A tryptophan on a β-strand marks the binding site of the target, a PTS EIIA type-2 domain-containing protein from Verrucomicrobiota. Aliphatic side chains lie near it, and several arginines border the site. Structures and binding outcomes alike came from prediction, with no experimental measurement.

Target sequence: MTPISDVLQPDHVNLALSAKSRKEAVEAVLSKLNGDPRVTNFAQLEEAVKARNAPAISENGWGICLAHGRTDSVSELVMAAGRVTPGFNCRDVKEPVRLVFVAGIPSAFDSEYLRIVGVIARICRDHHQFDRLLAAKTPEDFIHLLGAAEVKL

Starting 67-residue minibinder: GPTVQEFLDRAARSVDTTREGLRYLEAAERSGELAHFTEDHLFNARFVIRAGFALSPEEEAELEALQ

Predicted structure:
Amino acid sequence: MTPISDVLQPDHVNLALSAKSRKEAVEAVLSKLNGDPRVTNFAQLEEAVKARNAPAISENGWGICLAHGRTDSVSELVMAAGRVTPGFNCRDVKEPVRLVFVAGIPSAFDSEYLRIVGVIARICRDHHQFDRLLAAKTPEDFIHLLGAAEVKL
Amino acid sequence: GPTVQEFLDRAARSVDTTREGLRYLEAAERSGELAHFTEDHLFNARFVIRAGFALSPEEEAELEALQ
């Protein structure tokens, strides 16, 4: 079982996205994976991610967006994350989206991806943990907060 | 009964799309198989299916219309 803190790397976290839309945010976050040695073909990863509409999910006090692409152009599960302040609105949710996650998934990691998505969901529903993620000052702090929150689940 | 992860792994082997996955979850609820699931477990399962399963062309069109 791979902790979420091992799935994200500081180079793949952008805490100051200026995105105004879901498409813009997903593209900006996905770009953080370009150049990662685990991404053997970034163009194919990009195509796989763009082939799916990224769902946005919200409840009172939080809104997030998750995107993914299933492709063998990644050698293992890779993920990037972004924070948008103050967030952007989507018609499919009532709260602004403030966190965006983008994953590349080889077929061998399907079960692991589903688990990580569930971890993200449970962390974001905890308003204290969500607020701490919004307030994180560095990518390292953001990743640490996610890992610490996962342990408490 | 299964854990949330065990249920989701089984669902992912059994159906392909988000809509099919949600129907699969509903059927499991109706059968009583998931009686031990809390509301948080059910939220988690629905979220993972919505975010992690494939969209059918119909589901993609519906989501696109909302954007």

In the starting model, the binder's third helix placed F43 and F47 against that tryptophan, W62, with F47 also reaching the target's I57, I64, L66, V117 and A121. The binder's first helix hydrogen-bonded to target S111, and its fourth lay along loops bearing N53 and D92. Each mutant carried one binder substitution and was compared with the baseline, the best design up to that point.

F53->Y gave a much poorer predicted binder. This loop phenylalanine had rested on target L114 and made a backbone hydrogen bond to target R52. The mutant could not be docked reliably, so the cause was uncertain, although the added hydroxyl may have been hard to accommodate.

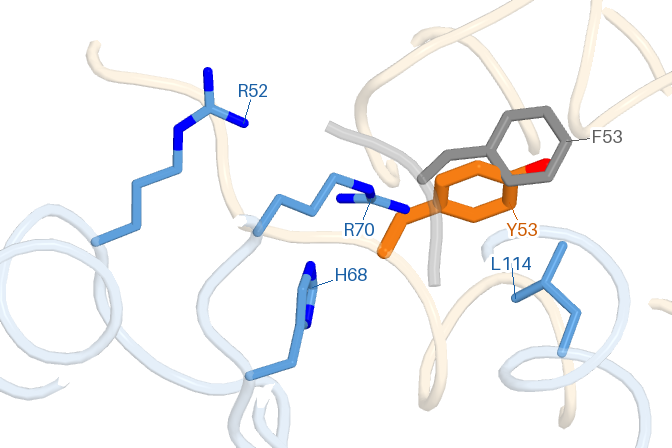
F53->Y with target R52, H68, R70 and L114; close-ups show the old side chain in gray, the new in orange and target residues in blue. Dashes in these pictures mark polar contacts in a single prediction; the text goes by what most predictions agree on, which may be fewer bonds.

V48->Y was predicted to weaken binding greatly. In the third helix, the valine had sat against target L114 and V117. No dependable binding arrangement emerged for tyrosine, whose ring was probably too large for the space between the helices.

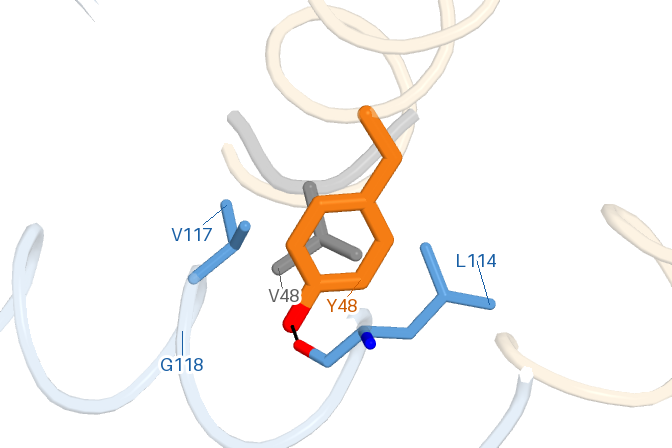
V48->Y with target L114, V117 and G118.

F43->R left predicted binding about the same. The phenylalanine had contacted target E59, W62 and R125. Arginine gave up W62 but formed a salt bridge with E59, and binder D40 gained one with target R122. These gains may have been offset by the lost aromatic contact and by placing a positive charge against R125.

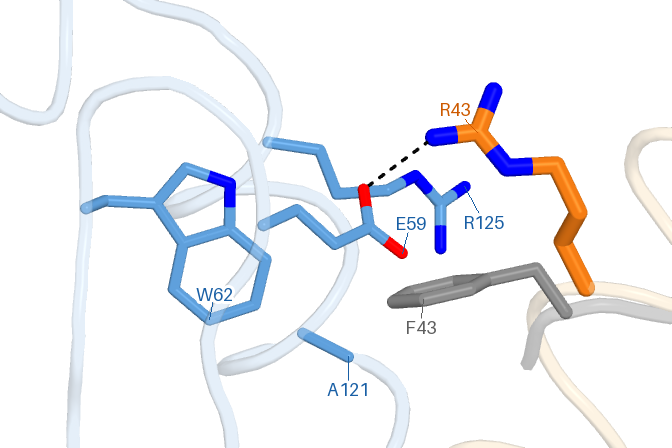
F43->R with target E59, W62, A121 and R125.

The predicted effect of R50->H was negative. From the third helix, arginine had lain against target I57, whereas histidine only grazed I57 and P55. The shorter side chain seemed unable to cover this hydrophobic strand residue as well.

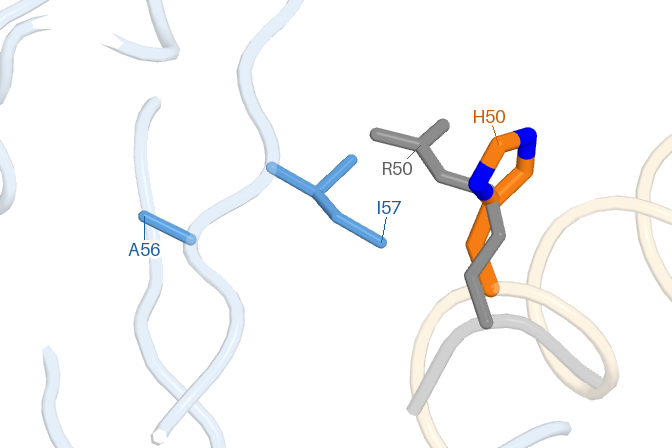
R50->H with target A56 and I57.

Q67->Y was predicted to destabilize the complex. The C-terminal glutamine had only brushed target R22, N53 and R91, while tyrosine settled against R91. Aromatic rings often pair well with arginine, so the contacts did not explain the decline.

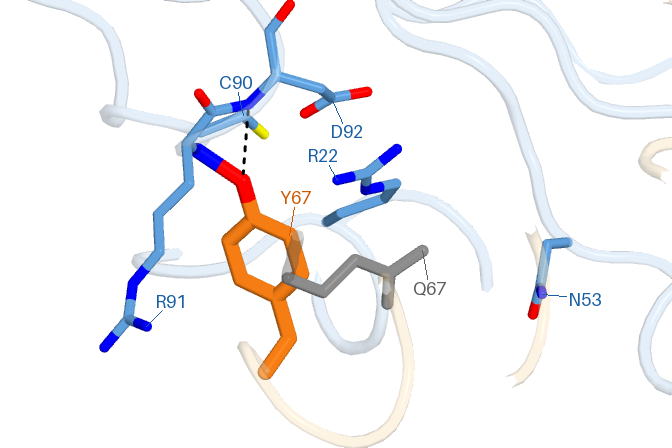
Q67->Y with target R22, N53, C90, R91 and D92.

With V48->I, the binder was predicted to bind far worse. Isoleucine contacted target G118 instead of L114 and V117. Binder Q5 also lost both hydrogen bonds to target S111, and binder F43 left W62. One extra methylene apparently sufficed to shift the binder at this tight spot.

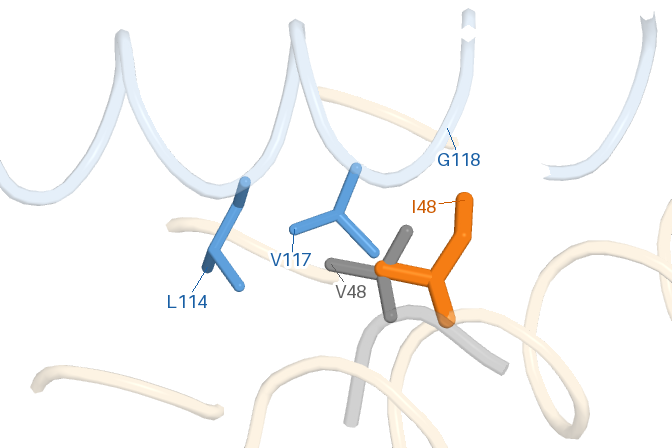
V48->I with target L114, V117 and G118.

L63->T made little difference to predicted binding. The fourth-helix leucine had touched target N53 and D92, and threonine kept only N53. A large hydrophobic side chain appeared dispensable against these polar loops.

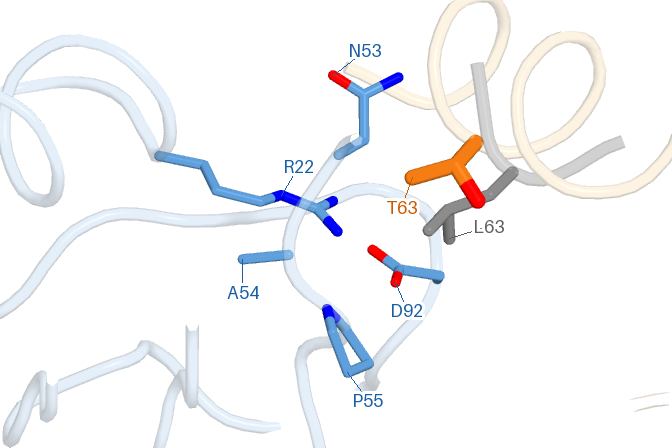
L63->T with target R22, N53, A54, P55 and D92.

V48->W was predicted to destabilize the complex severely. In place of valine's fit against target L114 and V117, modelling found no trustworthy placement for the binder. As with tyrosine and isoleucine, excess bulk was the likely cause.

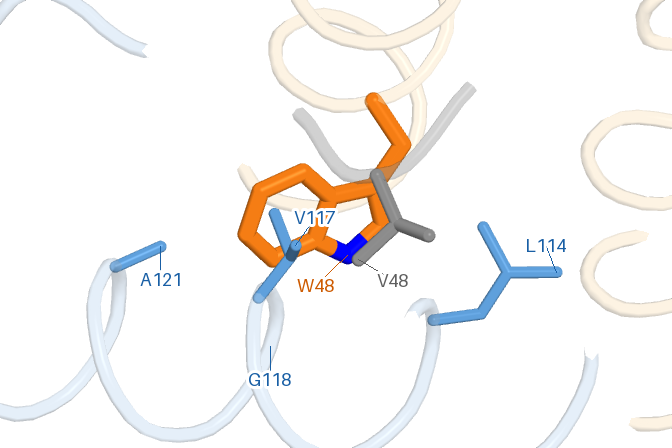
V48->W with target L114, V117, G118 and A121.

L55->M yielded a better predicted binder. In the loop before the fourth helix, leucine had contacted target N53 alone, while methionine also reached P55. Its flexible, unbranched chain probably allowed the added nonpolar contact with the proline ring. This mutant became the baseline.

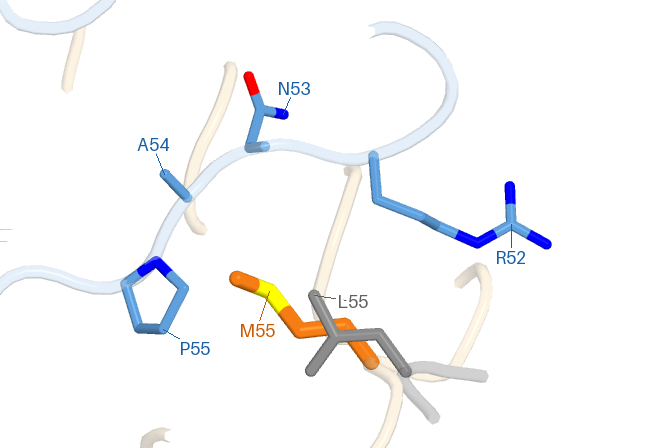
L55->M with target R52, N53, A54 and P55.

E60->L was predicted to bind worse. The fourth-helix glutamate had lain against target R52 and N53, hydrogen-bonding to both the backbone and side chain of N53. Leucine still touched N53 but could form neither bond, a plausible source of the decline. Binder M55 also slipped off target P55, although binder N44 gained contact with target G118.

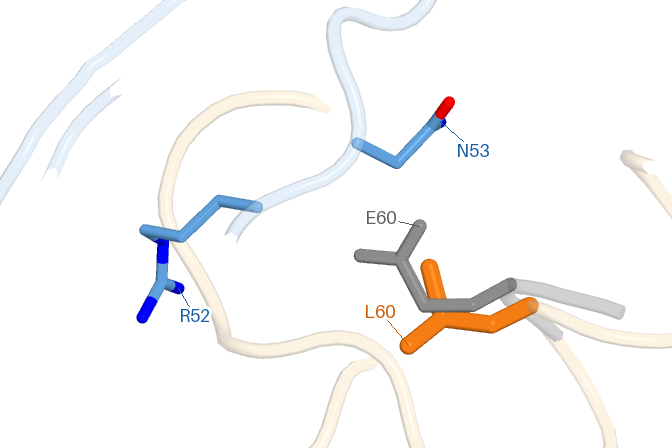
E60->L with target R52 and N53.

For M55->F, the predicted effect was negative. Phenylalanine retained target P55 but exchanged N53 for R52. Binder F53 and E60 gained backbone hydrogen bonds and N44 reached target G118, yet E60 lost its packing against target N53, as did L63 against target D92. The rigid ring may have fitted this loop less well than methionine.

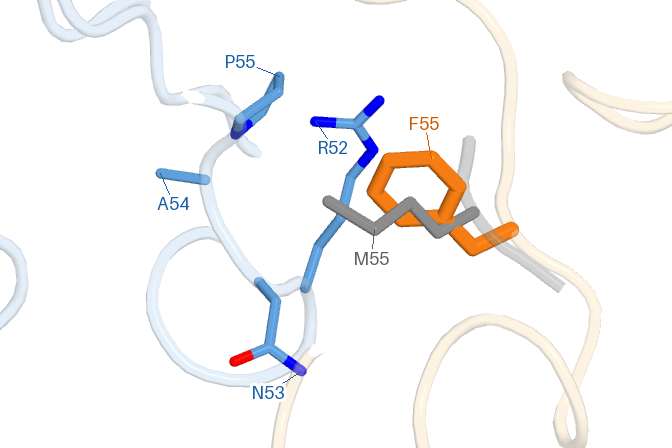
M55->F with target R52, N53, A54 and P55.

E39->Q was predicted to weaken binding sharply. This third-helix glutamate had made only glancing contact with target R125, and glutamine had no persistent partner. Binder L66 shifted its packing from target D92 to R91. Losing a negative charge near the arginines may have mattered, but the contacts did not account for so large an effect.

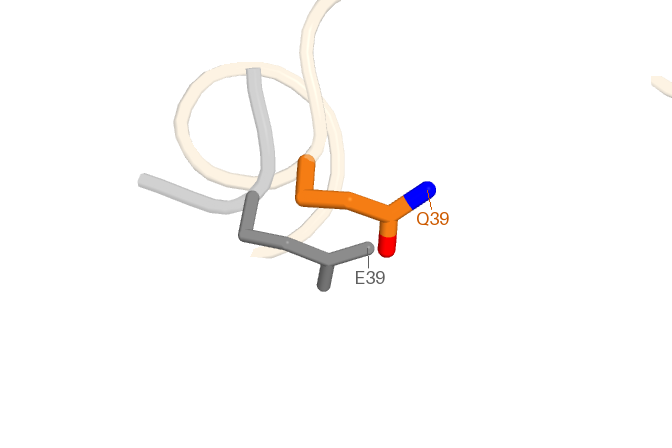
E39->Q, with no target residue close enough to draw.

E39->A produced a poorer predicted binder. Alanine likewise lost the faint contact with target R125, and binder E60 no longer packed against target N53. Both replacements removed the charge, consistent with a longer-range electrostatic role, though why glutamine fared worse was unclear.

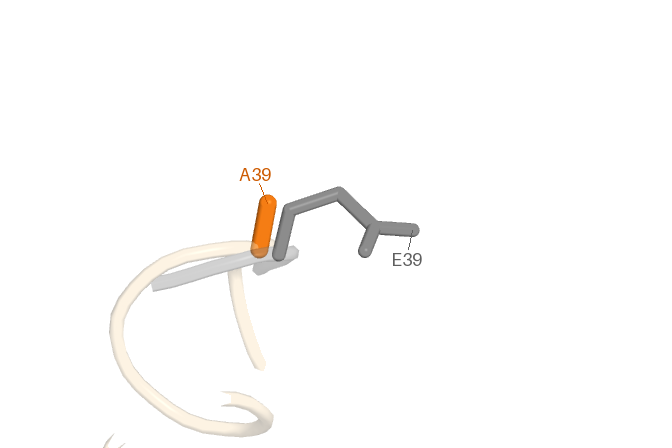
E39->A, with no target residue close enough to draw.

N44->E was predicted to strengthen binding. In the third helix, the baseline's asparagine had leaned on target R122. Glutamate kept that contact, added G118 and formed a salt bridge with R122, so its extra length and negative charge both seemed to suit the site. The substitution joined M55 in the baseline.

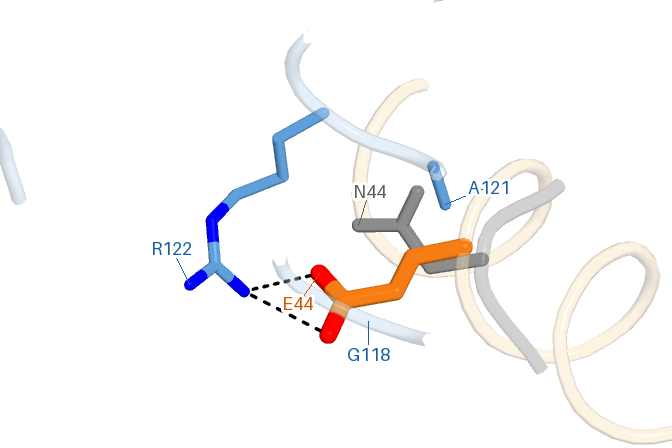
N44->E with target G118, A121 and R122.

A54->K had an essentially neutral predicted effect. The loop alanine had no regular contact with the target, whereas lysine reached R52. Any benefit from that packing may have been cancelled by bringing two positive side chains together.

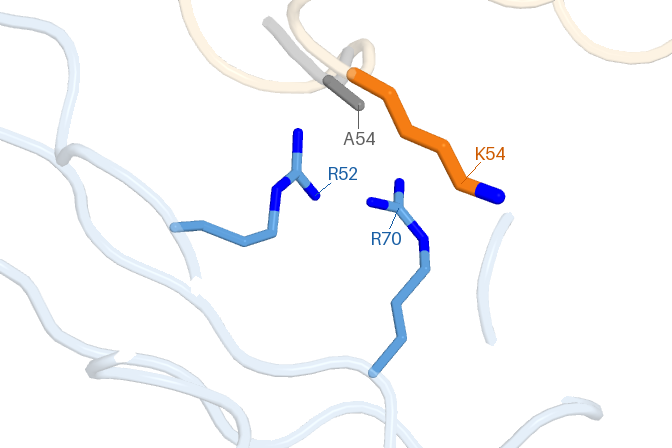
A54->K with target R52 and R70.

With D16->T, predicted binding was about unchanged. Neither side chain engaged the target consistently from this loop, which probably explained the tolerance.

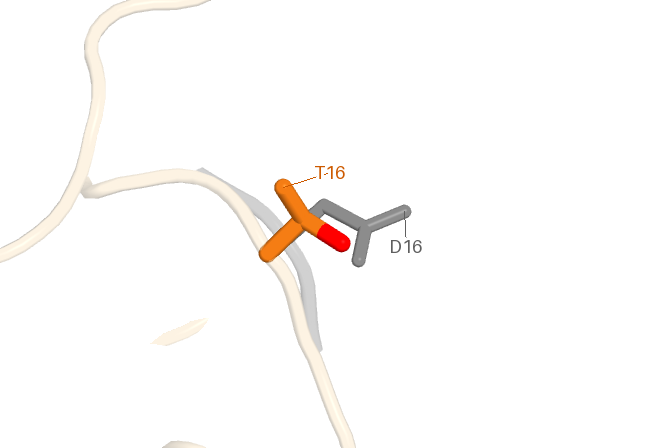
D16->T, with no target residue close enough to draw.

T18->R was predicted to stabilize the complex. The second-helix threonine had made no lasting target contact, and arginine only skimmed P55, A56 and I57. Elsewhere, binder R50 gained a salt bridge with target E59, A51 met target I57, and D9 packed against target S111, while G52 lost its backbone hydrogen bond to target R70. The benefit was therefore probably indirect, arising from a change in how the binder sat. R18 was carried forward with E44 and M55.

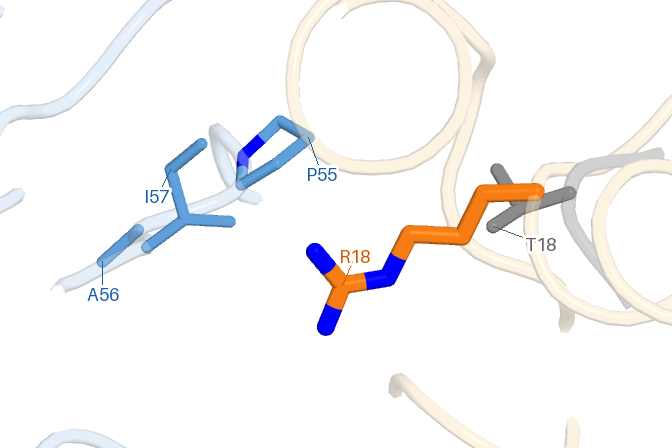
T18->R with target P55, A56 and I57.

F53->Y, made on this newer baseline, was predicted to bind worse. Tyrosine kept phenylalanine's contact with target L114, but binder D9 lost its packing against target S111. The penalty was smaller than in the starting design, yet both results suggested that the hydroxyl was unwelcome here.

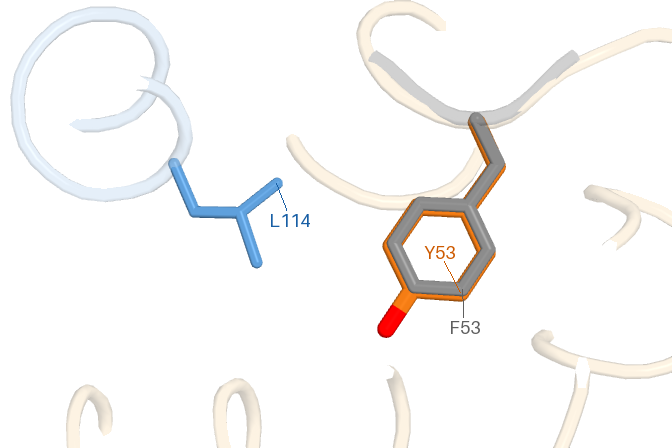
F53->Y in the newer baseline, with target L114.

L66->M did not appreciably alter predicted binding. Near the binder's C-terminus, methionine preserved leucine's packing and backbone hydrogen bond with target R91 and added contact with D92. The hydrogen bond required no particular side chain, and the extra contact apparently contributed little.

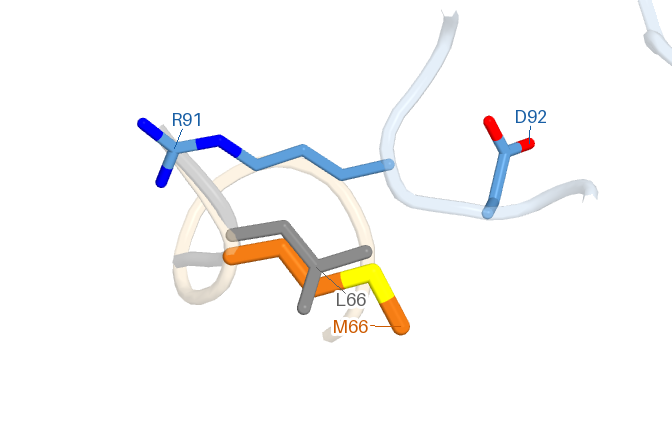
L66->M with target R91 and D92.

The best design overall combined T18->R, N44->E and L55->M. It was a far better predicted binder than the starting design, and its interface was modelled with confidence.

Final sequence: GPTVQEFLDRAARSVDTRREGLRYLEAAERSGELAHFTEDHLFEARFVIRAGFAMSPEEEAELEALQ

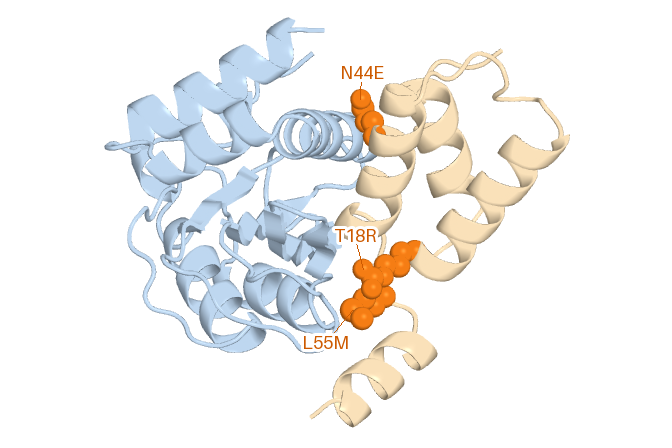
The final complex, with the target in pale blue, the binder in pale orange and side chains that differ from the start as orange spheres.

The predictions favored a closely fitted hydrophobic center built on the binder's third helix. F47, which was never varied, contacted target I57, W62, I64, V117, I120, A121 and C124. Beside it, position 48 called for a small valine against target L114 and V117, and position 53 for phenylalanine rather than tyrosine against L114.

Around that center, the models favored charges complementary to the target's: glutamate at binder position 44 for R122, glutamate at 39 near R125, and arginine at 50 across I57 toward E59. Binder D40 also paired with R125, and Q5 and D9 hydrogen-bonded to target S111, though none of the three was varied. Along the target loop from R52 to P55, the preferred binder residues were a flexible methionine at 55, a hydrogen-bonding glutamate at 60 and a nearby arginine at 18. Binder positions 16, 43, 54, 63 and 66 each tolerated the one alternative tried. The changes to avoid, according to the predictions, were added bulk at 48, tyrosine at 53 or 67, phenylalanine at 55, histidine at 50, and removal of the carboxylate at 39 or 60.